# Fitting a minibinder to FliS

The surface we want to cover is a largely helical face of FliS, a flagellar biosynthesis protein from Leptospirillum. It offers a hydrophobic patch bordered by charged side chains, and our binder is a 67-residue miniprotein. Every structure and binding effect here is computed, and none is measured at the bench.

Here is the target: MSQGMPIHAYQSAVEHTITPAELLIRLYEGAIRSVQILGEGIREKHIPKRSDAVMRATAILGELAVALEGQDHLDWAPRLLALYMFLIEEITVANLKDEPERLVPVQKILADLLETWKQASIQASKPVSPPPLSPEPAAPVRPVGQRLSMKG

And here is the starting binder: MAEIILLILKNGRKIPPAVIEFLVMGYSKEEIREIADEFERLAKENGIDLDDPDVKSVLEALRKLAQ

This is the structural model for those sequences.
Amino acid sequence: MSQGMPIHAYQSAVEHTITPAELLIRLYEGAIRSVQILGEGIREKHIPKRSDAVMRATAILGELAVALEGQDHLDWAPRLLALYMFLIEEITVANLKDEPERLVPVQKILADLLETWKQASIQASKPVSPPPLSPEPAAPVRPVGQRLSMKG
Amino acid sequence: MAEIILLILKNGRKIPPAVIEFLVMGYSKEEIREIADEFERLAKENGIDLDDPDVKSVLEALRKLAQ
């Protein structure tokens, strides 16, 4: 199994016949669901439910993080890795401290990333793909407003 | 975006600079400046102390990225 290319690394970590975009989307959906269940389990004081949910959520994010190791040549990859590690830590702390409110921004970030990957999947007959969490203005079309960022 | 960052800070959690960098990497420098301004405004509206070191760290990171 290979792991070295951004898309292939995400694909091959879990399955070897699914399209890259579908695999990534399903991993994100699983993580989001697990975080939701964790929050419910914390509020309910339901030990088996929260234990299973925290393990699943962190395992999924860990797989995503491992797939990015060694991708330092992609300028977005180290930052996305940092984000995954941050989310794992937030999930862990929320569970350890019985603070399900910490999961709210985790869910919002994962949902935004999922939408980004879904939009990239629609464009997937095109090139390279993990779009940033927000659109990269590589394509147009910032009228004059780009002047302050002339550093290039 | 500013709202998500504010929610993280309301939970008392530091945000590493690399996470801030990723969250705004798709924006122009002018847009990042607008995010910083909106974050400051929302923090004031929600009664969050702008002298809090975690809040200052986020503003400094955003303003540096907007330079």
């Amino acid at each position: 199994m290979s792991q070295g290319m951004p898309i292939h690394a995400y694909q091959s970590a879990v399955e070897h016949t699914i399209t890259p975009a579908e695999l990534l989307i399903r991993l994100y959906e699983g993580a989001i669901r697990s975080v939701q269940i964790l929050g419910e389990g914390i509020r309910e004081k339901h030990i088996p439910k929260r234990s299973d949910a925290v393990m699943r959520a962190t395992a999924i994010l860990g797989e995503l993080a491992v797939a990015l190791e060694g991708q330092d040549h992609l300028d977005w990859a180290p930052r996305l890795l940092a984000l995954y590690m941050f989310l794992i830590e937030e999930i862990t702390v929320a569970n350890l401290k019985d603070e399900p409110e910490r999961l709210v921004p985790v869910q919002k970030i994962l949902a935004d990333l999922l939408e980004t990957w879904k939009q990239a999947s629609i464009q997937a007959s095109k090139p390279v793909s993990p779009p940033p969490l927000s659109p990269e203005p590589a394509a147009p079309v910032r009228p004059v407003g780009q002047r302050l960022s002339m550093k290039g | 975006m500013a709202e998500i960052i504010l929610l993280i800070l309301k939970n008392g959690r530091k945000i590493p600079p690399a996470v801030i960098e990723f969250l705004v990497m798709g924006y122009s420098k002018e847009e990042i400046r607008e995010i910083a301004d909106e974050f400051e405004r929302l923090a004031k509206e929600n009664g969050i102390d702008l002298d809090d070191p975690d809040v200052k760290s986020v503003l400094e990171a955003l303003r540096k990225l907007a330079q």

The binder's first helix lies across target P105 and I109, the following loop passes target E90 and R102, and the second helix covers target R79, L83 and F86. Each candidate is built on the best design so far, which we call the reference, and is compared with it.

## The helices and their connecting loop

We begin with L7→Q in the binder's first helix, where leucine rests on target P105. Predicted affinity is essentially unchanged, so leucine stays. Glutamine reaches the same proline, suggesting that its methylene groups can supply this contact.

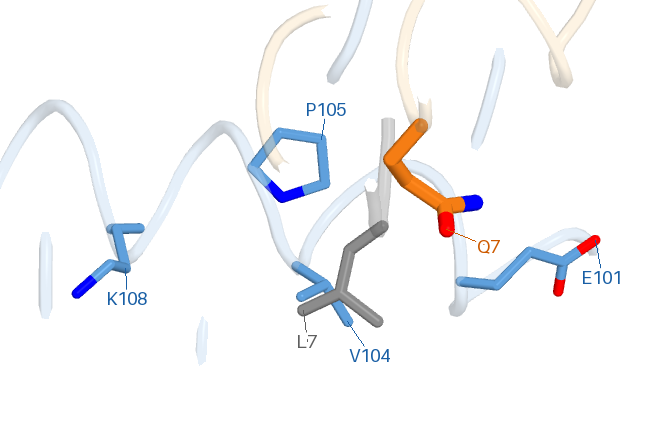
L7→Q is shown with the old side chain in gray, the new one in orange, and target E101, V104, P105 and K108 in blue. In every panel, a dashed line is a polar contact in that particular model; the description keeps to bonds found in a majority of the models.

Next comes F22→L in the second helix, where the ring nestles among target R79, L80, L83, L113 and L133. This substitution is predicted to weaken binding. The candidate cannot be placed reliably on the target, so we can only infer that leucine fills the hydrophobic pocket less well.

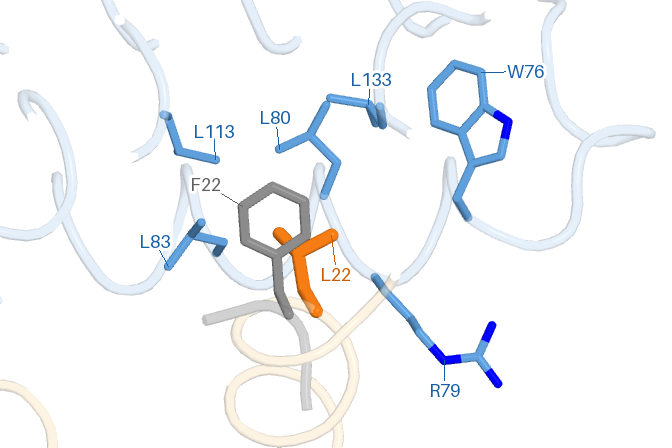
F22→L appears with target W76, R79, L80, L83, L113 and L133.

Now take M1→R + R13→H. Binder M1 has no lasting target contact, while loop residue R13 forms salt bridges with target E89 and E90, close to the positive R102. The pair underperforms in silico. No dependable bound arrangement emerges, and we cannot tell which substitution is responsible.

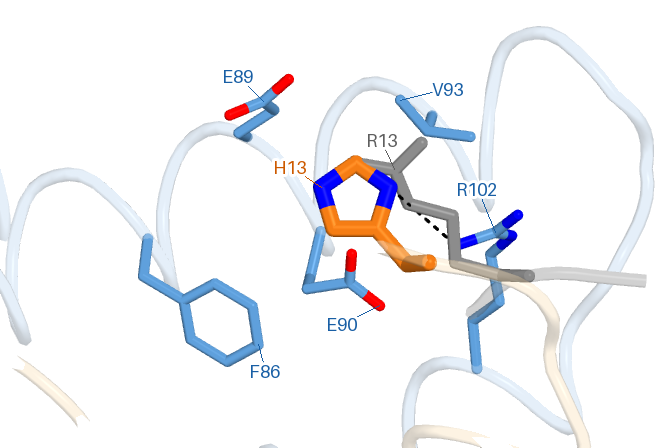
R13→H is drawn among target F86, E89, E90, V93 and R102.

## Around the third helix

K29→P changes a third-helix residue that makes no consistent contact with FliS. Predicted affinity holds level, and the reference stands. The binder shifts, but proline also stays clear of the target; it is probably tolerated because it sits near the helix's beginning.

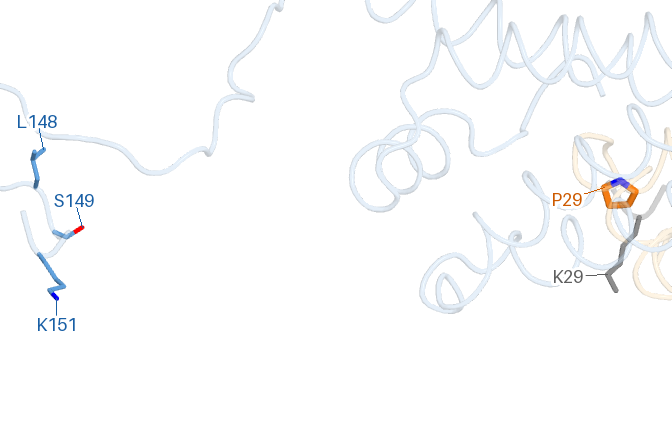
K29→P is shown with target L148, S149 and K151.

In Y27→F + E31→D, the original tyrosine grazes target P135, and the glutamate lies against target R142 in a salt bridge. This candidate performs about as well as the reference in silico and is set aside. In a shifted pose, F27 brushes target E136 and D31 keeps the bridge, so the shorter acid appears adequate.

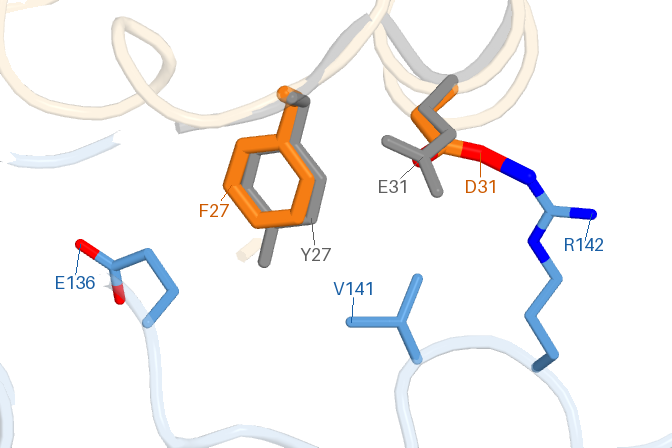
Y27→F + E31→D appears near target E136, V141 and R142, with the old binder overlaid on the new pose.

K29→L + E30→D replaces two residues that lack steady partners on the target. There is no appreciable change in predicted affinity, and neither substitution is kept. The new side chains find no partners either, which likely explains the indifference.

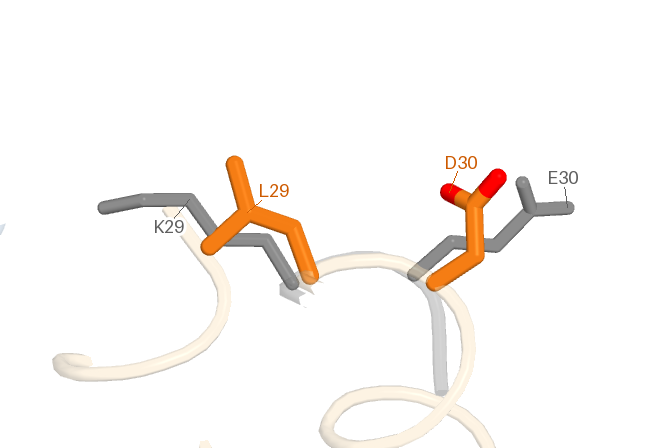
K29→L + E30→D is shown with the old binder overlaid on the new pose and no target residue close enough to draw.

## The loop and the hydrophobic patch

We return to the loop with R13→G, removing the arginine that pairs with target E89 and E90 beside R102. Predicted affinity increases sharply, and this becomes the reference. Glycine only skims target E90 and R102, while the binder resettles and its L7 gains contact with target V104.

Relief of repulsion from R102 may help, but that close approach also disappears with L7→Q and Y27→F + E31→D, without benefit. Glycine's small size and backbone freedom may therefore matter more, allowing a fit worth more than the salt bridges.

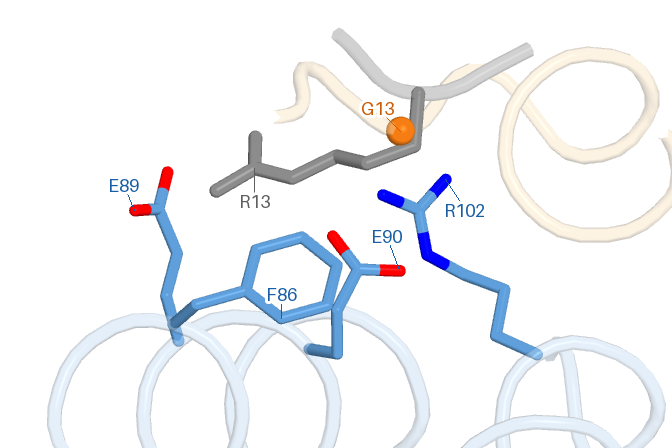
R13→G is drawn with target F86, E89, E90 and R102.

N11→S alters the end of the first helix, where asparagine leans on target E101 and R102, with hydrogen bonds involving the backbone at both. Predicted affinity is much lower. Serine retains the R102 contacts but loses E101, and as the binder moves, its L7 leaves target V104. Serine is probably too short to reach the E101 backbone.

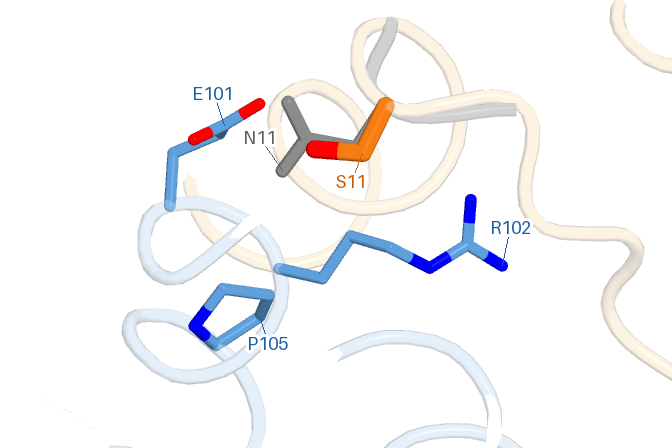
N11→S appears beside target E101, R102 and P105.

With F22→Q, we replace the ring now seated against target R79, L80, L83 and L113. The candidate underperforms badly in silico. Glutamine keeps the other contacts but misses L113, and binder M25 loses target W76, although binder I4 picks up target P105. A polar amide seems a poor match for this leucine-lined pocket.

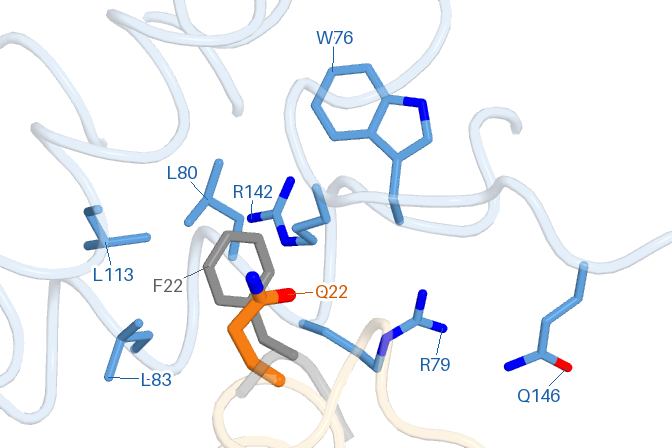
F22→Q is shown with target residues including W76, R79, L80, L83 and L113.

Now consider L7→Q with G13 in place, where leucine touches both V104 and P105 on the target. The substitution is predicted to strengthen binding and joins the reference. The pose adjusts, yet glutamine has the same partners, so the contacts do not explain the gain. Notice that a substitution with no effect in one background can matter in another.

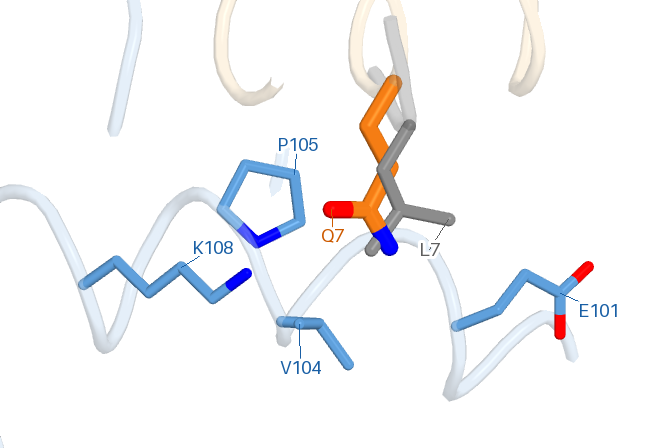
L7→Q appears with target E101, V104, P105 and K108.

Our next candidate is I4→T + Y27→I. First-helix I4 lies against target K108 and I109, while loop residue Y27 just brushes target L148. Predicted affinity is higher, and both substitutions carry forward. In the shifted pose, T4 meets target P105 and I109, and I27 has no regular partner. The smaller threonine may let the helix seat more comfortably, but neither substitution is tested alone.

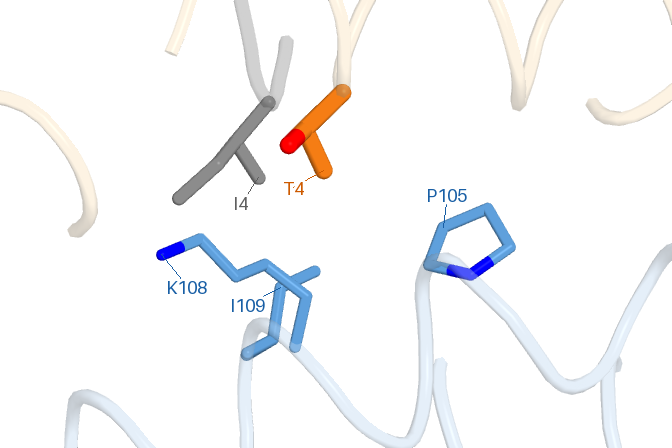
I4→T is drawn beside target P105, K108 and I109.

On this reference we revisit F22→L, with the ring still contacting target R79, L80, L83 and L113. Predicted affinity decreases. The binder shifts, and leucine, like glutamine, touches R79, L80 and L83 but falls short of L113. The pocket apparently rewards reach as well as hydrophobicity.

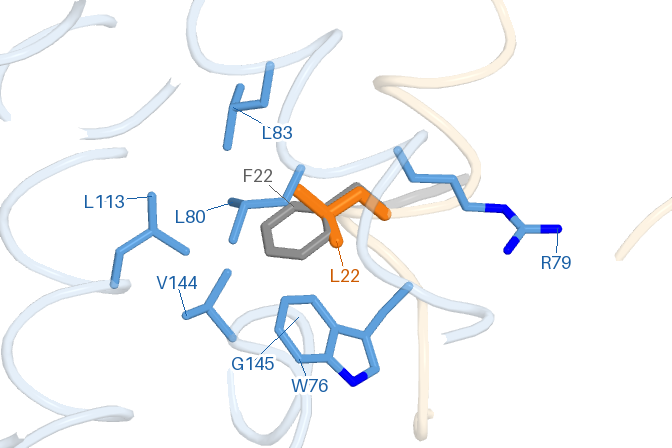
F22→L appears among target residues including W76, R79, L80, L83 and L113.

## Both ends of the first helix

M1→Y changes the binder's amino terminus, where methionine has no settled contact with FliS. This is predicted to weaken binding considerably. Tyrosine lies against target D112 and hydrogen-bonds to it, and the pose changes. That new attachment may draw the binder away from a better overall fit.

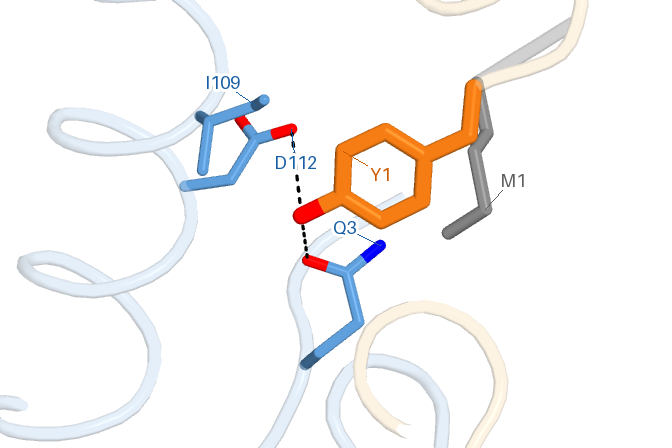
M1→Y is shown with target Q3, I109 and D112, the old binder overlaid on the new pose.

Just past the helix's other end, G12→E replaces a loop glycine that lightly touches target R102. Predicted affinity decreases steeply. You might expect a salt bridge to that arginine, but no reliable pose is found. Perhaps the turn needs a backbone shape that glycine adopts most easily.

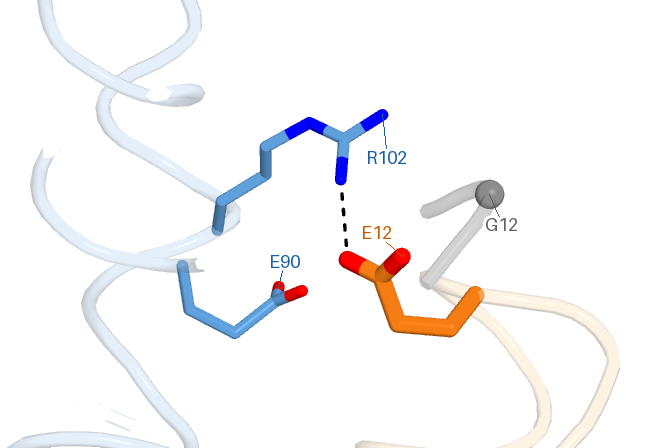
G12→E is drawn near target E90 and R102.

T4→K exchanges the threonine resting on target P105 and I109 for a long, positive side chain. The candidate underperforms by a wide margin in silico. Lysine forms a salt bridge with target D112 but gives up both packing partners, and the ion pair apparently cannot repay that loss.

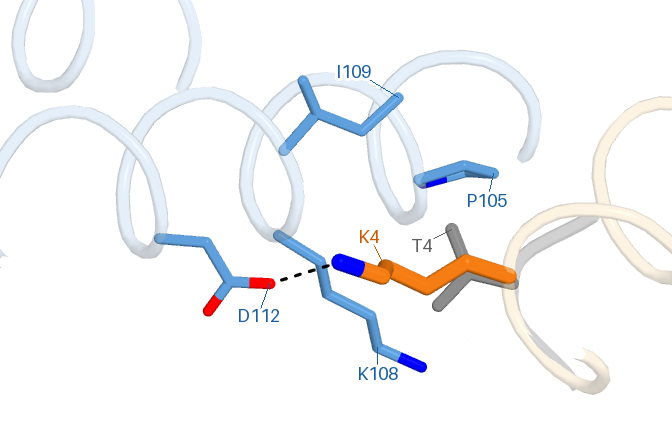
T4→K appears with target P105, K108, I109 and D112.

G12→Y puts an aromatic ring in place of the loop glycine that skirts target R102. Predicted affinity is far lower. The binder's placement is too uncertain to read contacts from, but similar results with an acid and an aromatic suggest that this turn needs glycine's flexibility or lack of bulk.

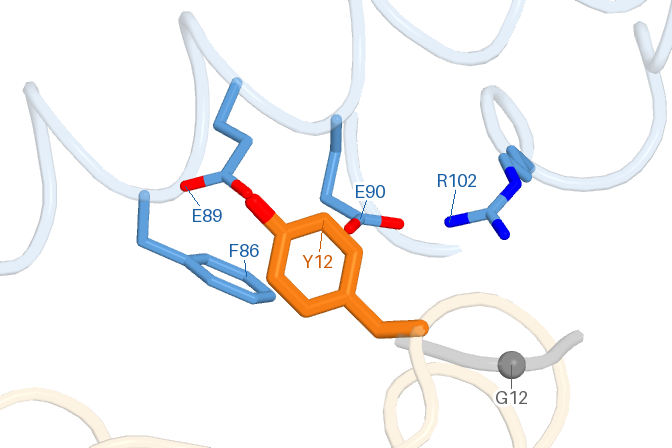
G12→Y is overlaid on the earlier design's pose, beside target F86, E89, E90 and R102.

## The interface as a whole

The best design carries I4→T + L7→Q + R13→G + Y27→I. Its predicted affinity is much higher than the starting binder's, and its interface is modelled with confidence.

Here is its sequence: MAETILQILKNGGKIPPAVIEFLVMGISKEEIREIADEFERLAKENGIDLDDPDVKSVLEALRKLAQ

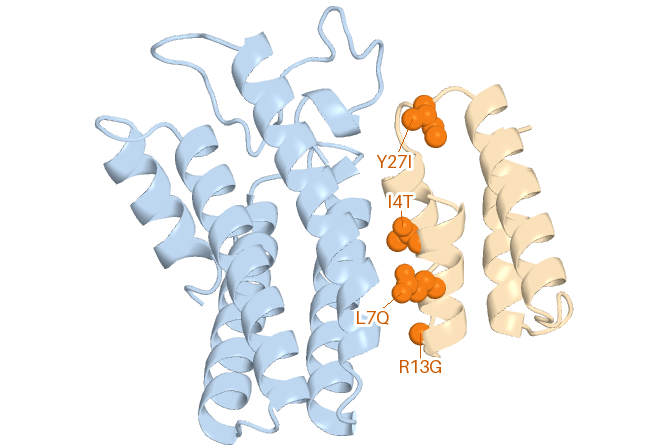
The complex shows FliS in pale blue and the binder in pale orange, with side chains that differ from the start as orange spheres.

So what does FliS want from a binder? The predictions favor a large hydrophobic ring at binder position 22, reaching past target L80 and L83 to L113. Around it, binder I8, I15 and V19 cover target F86, binder M25 meets target W76, and binder E21 pairs with target R79, although these supporting positions are untested.

Along the first helix, the favored design packs threonine at 4 and glutamine at 7 around target P105, and uses asparagine at 11 to hydrogen-bond to the backbone of target E101. In the loop, the predictions prefer glycine at both 12 and 13, while the third-helix substitutions tried make little difference.

They argue against a smaller or polar residue at 22, a shorter one at 11, and added bulk at 12. They also disfavor reaching for target D112 with tyrosine at 1 or lysine at 4: on this surface, preserving the overall fit appears to matter more than adding a polar contact at the edge.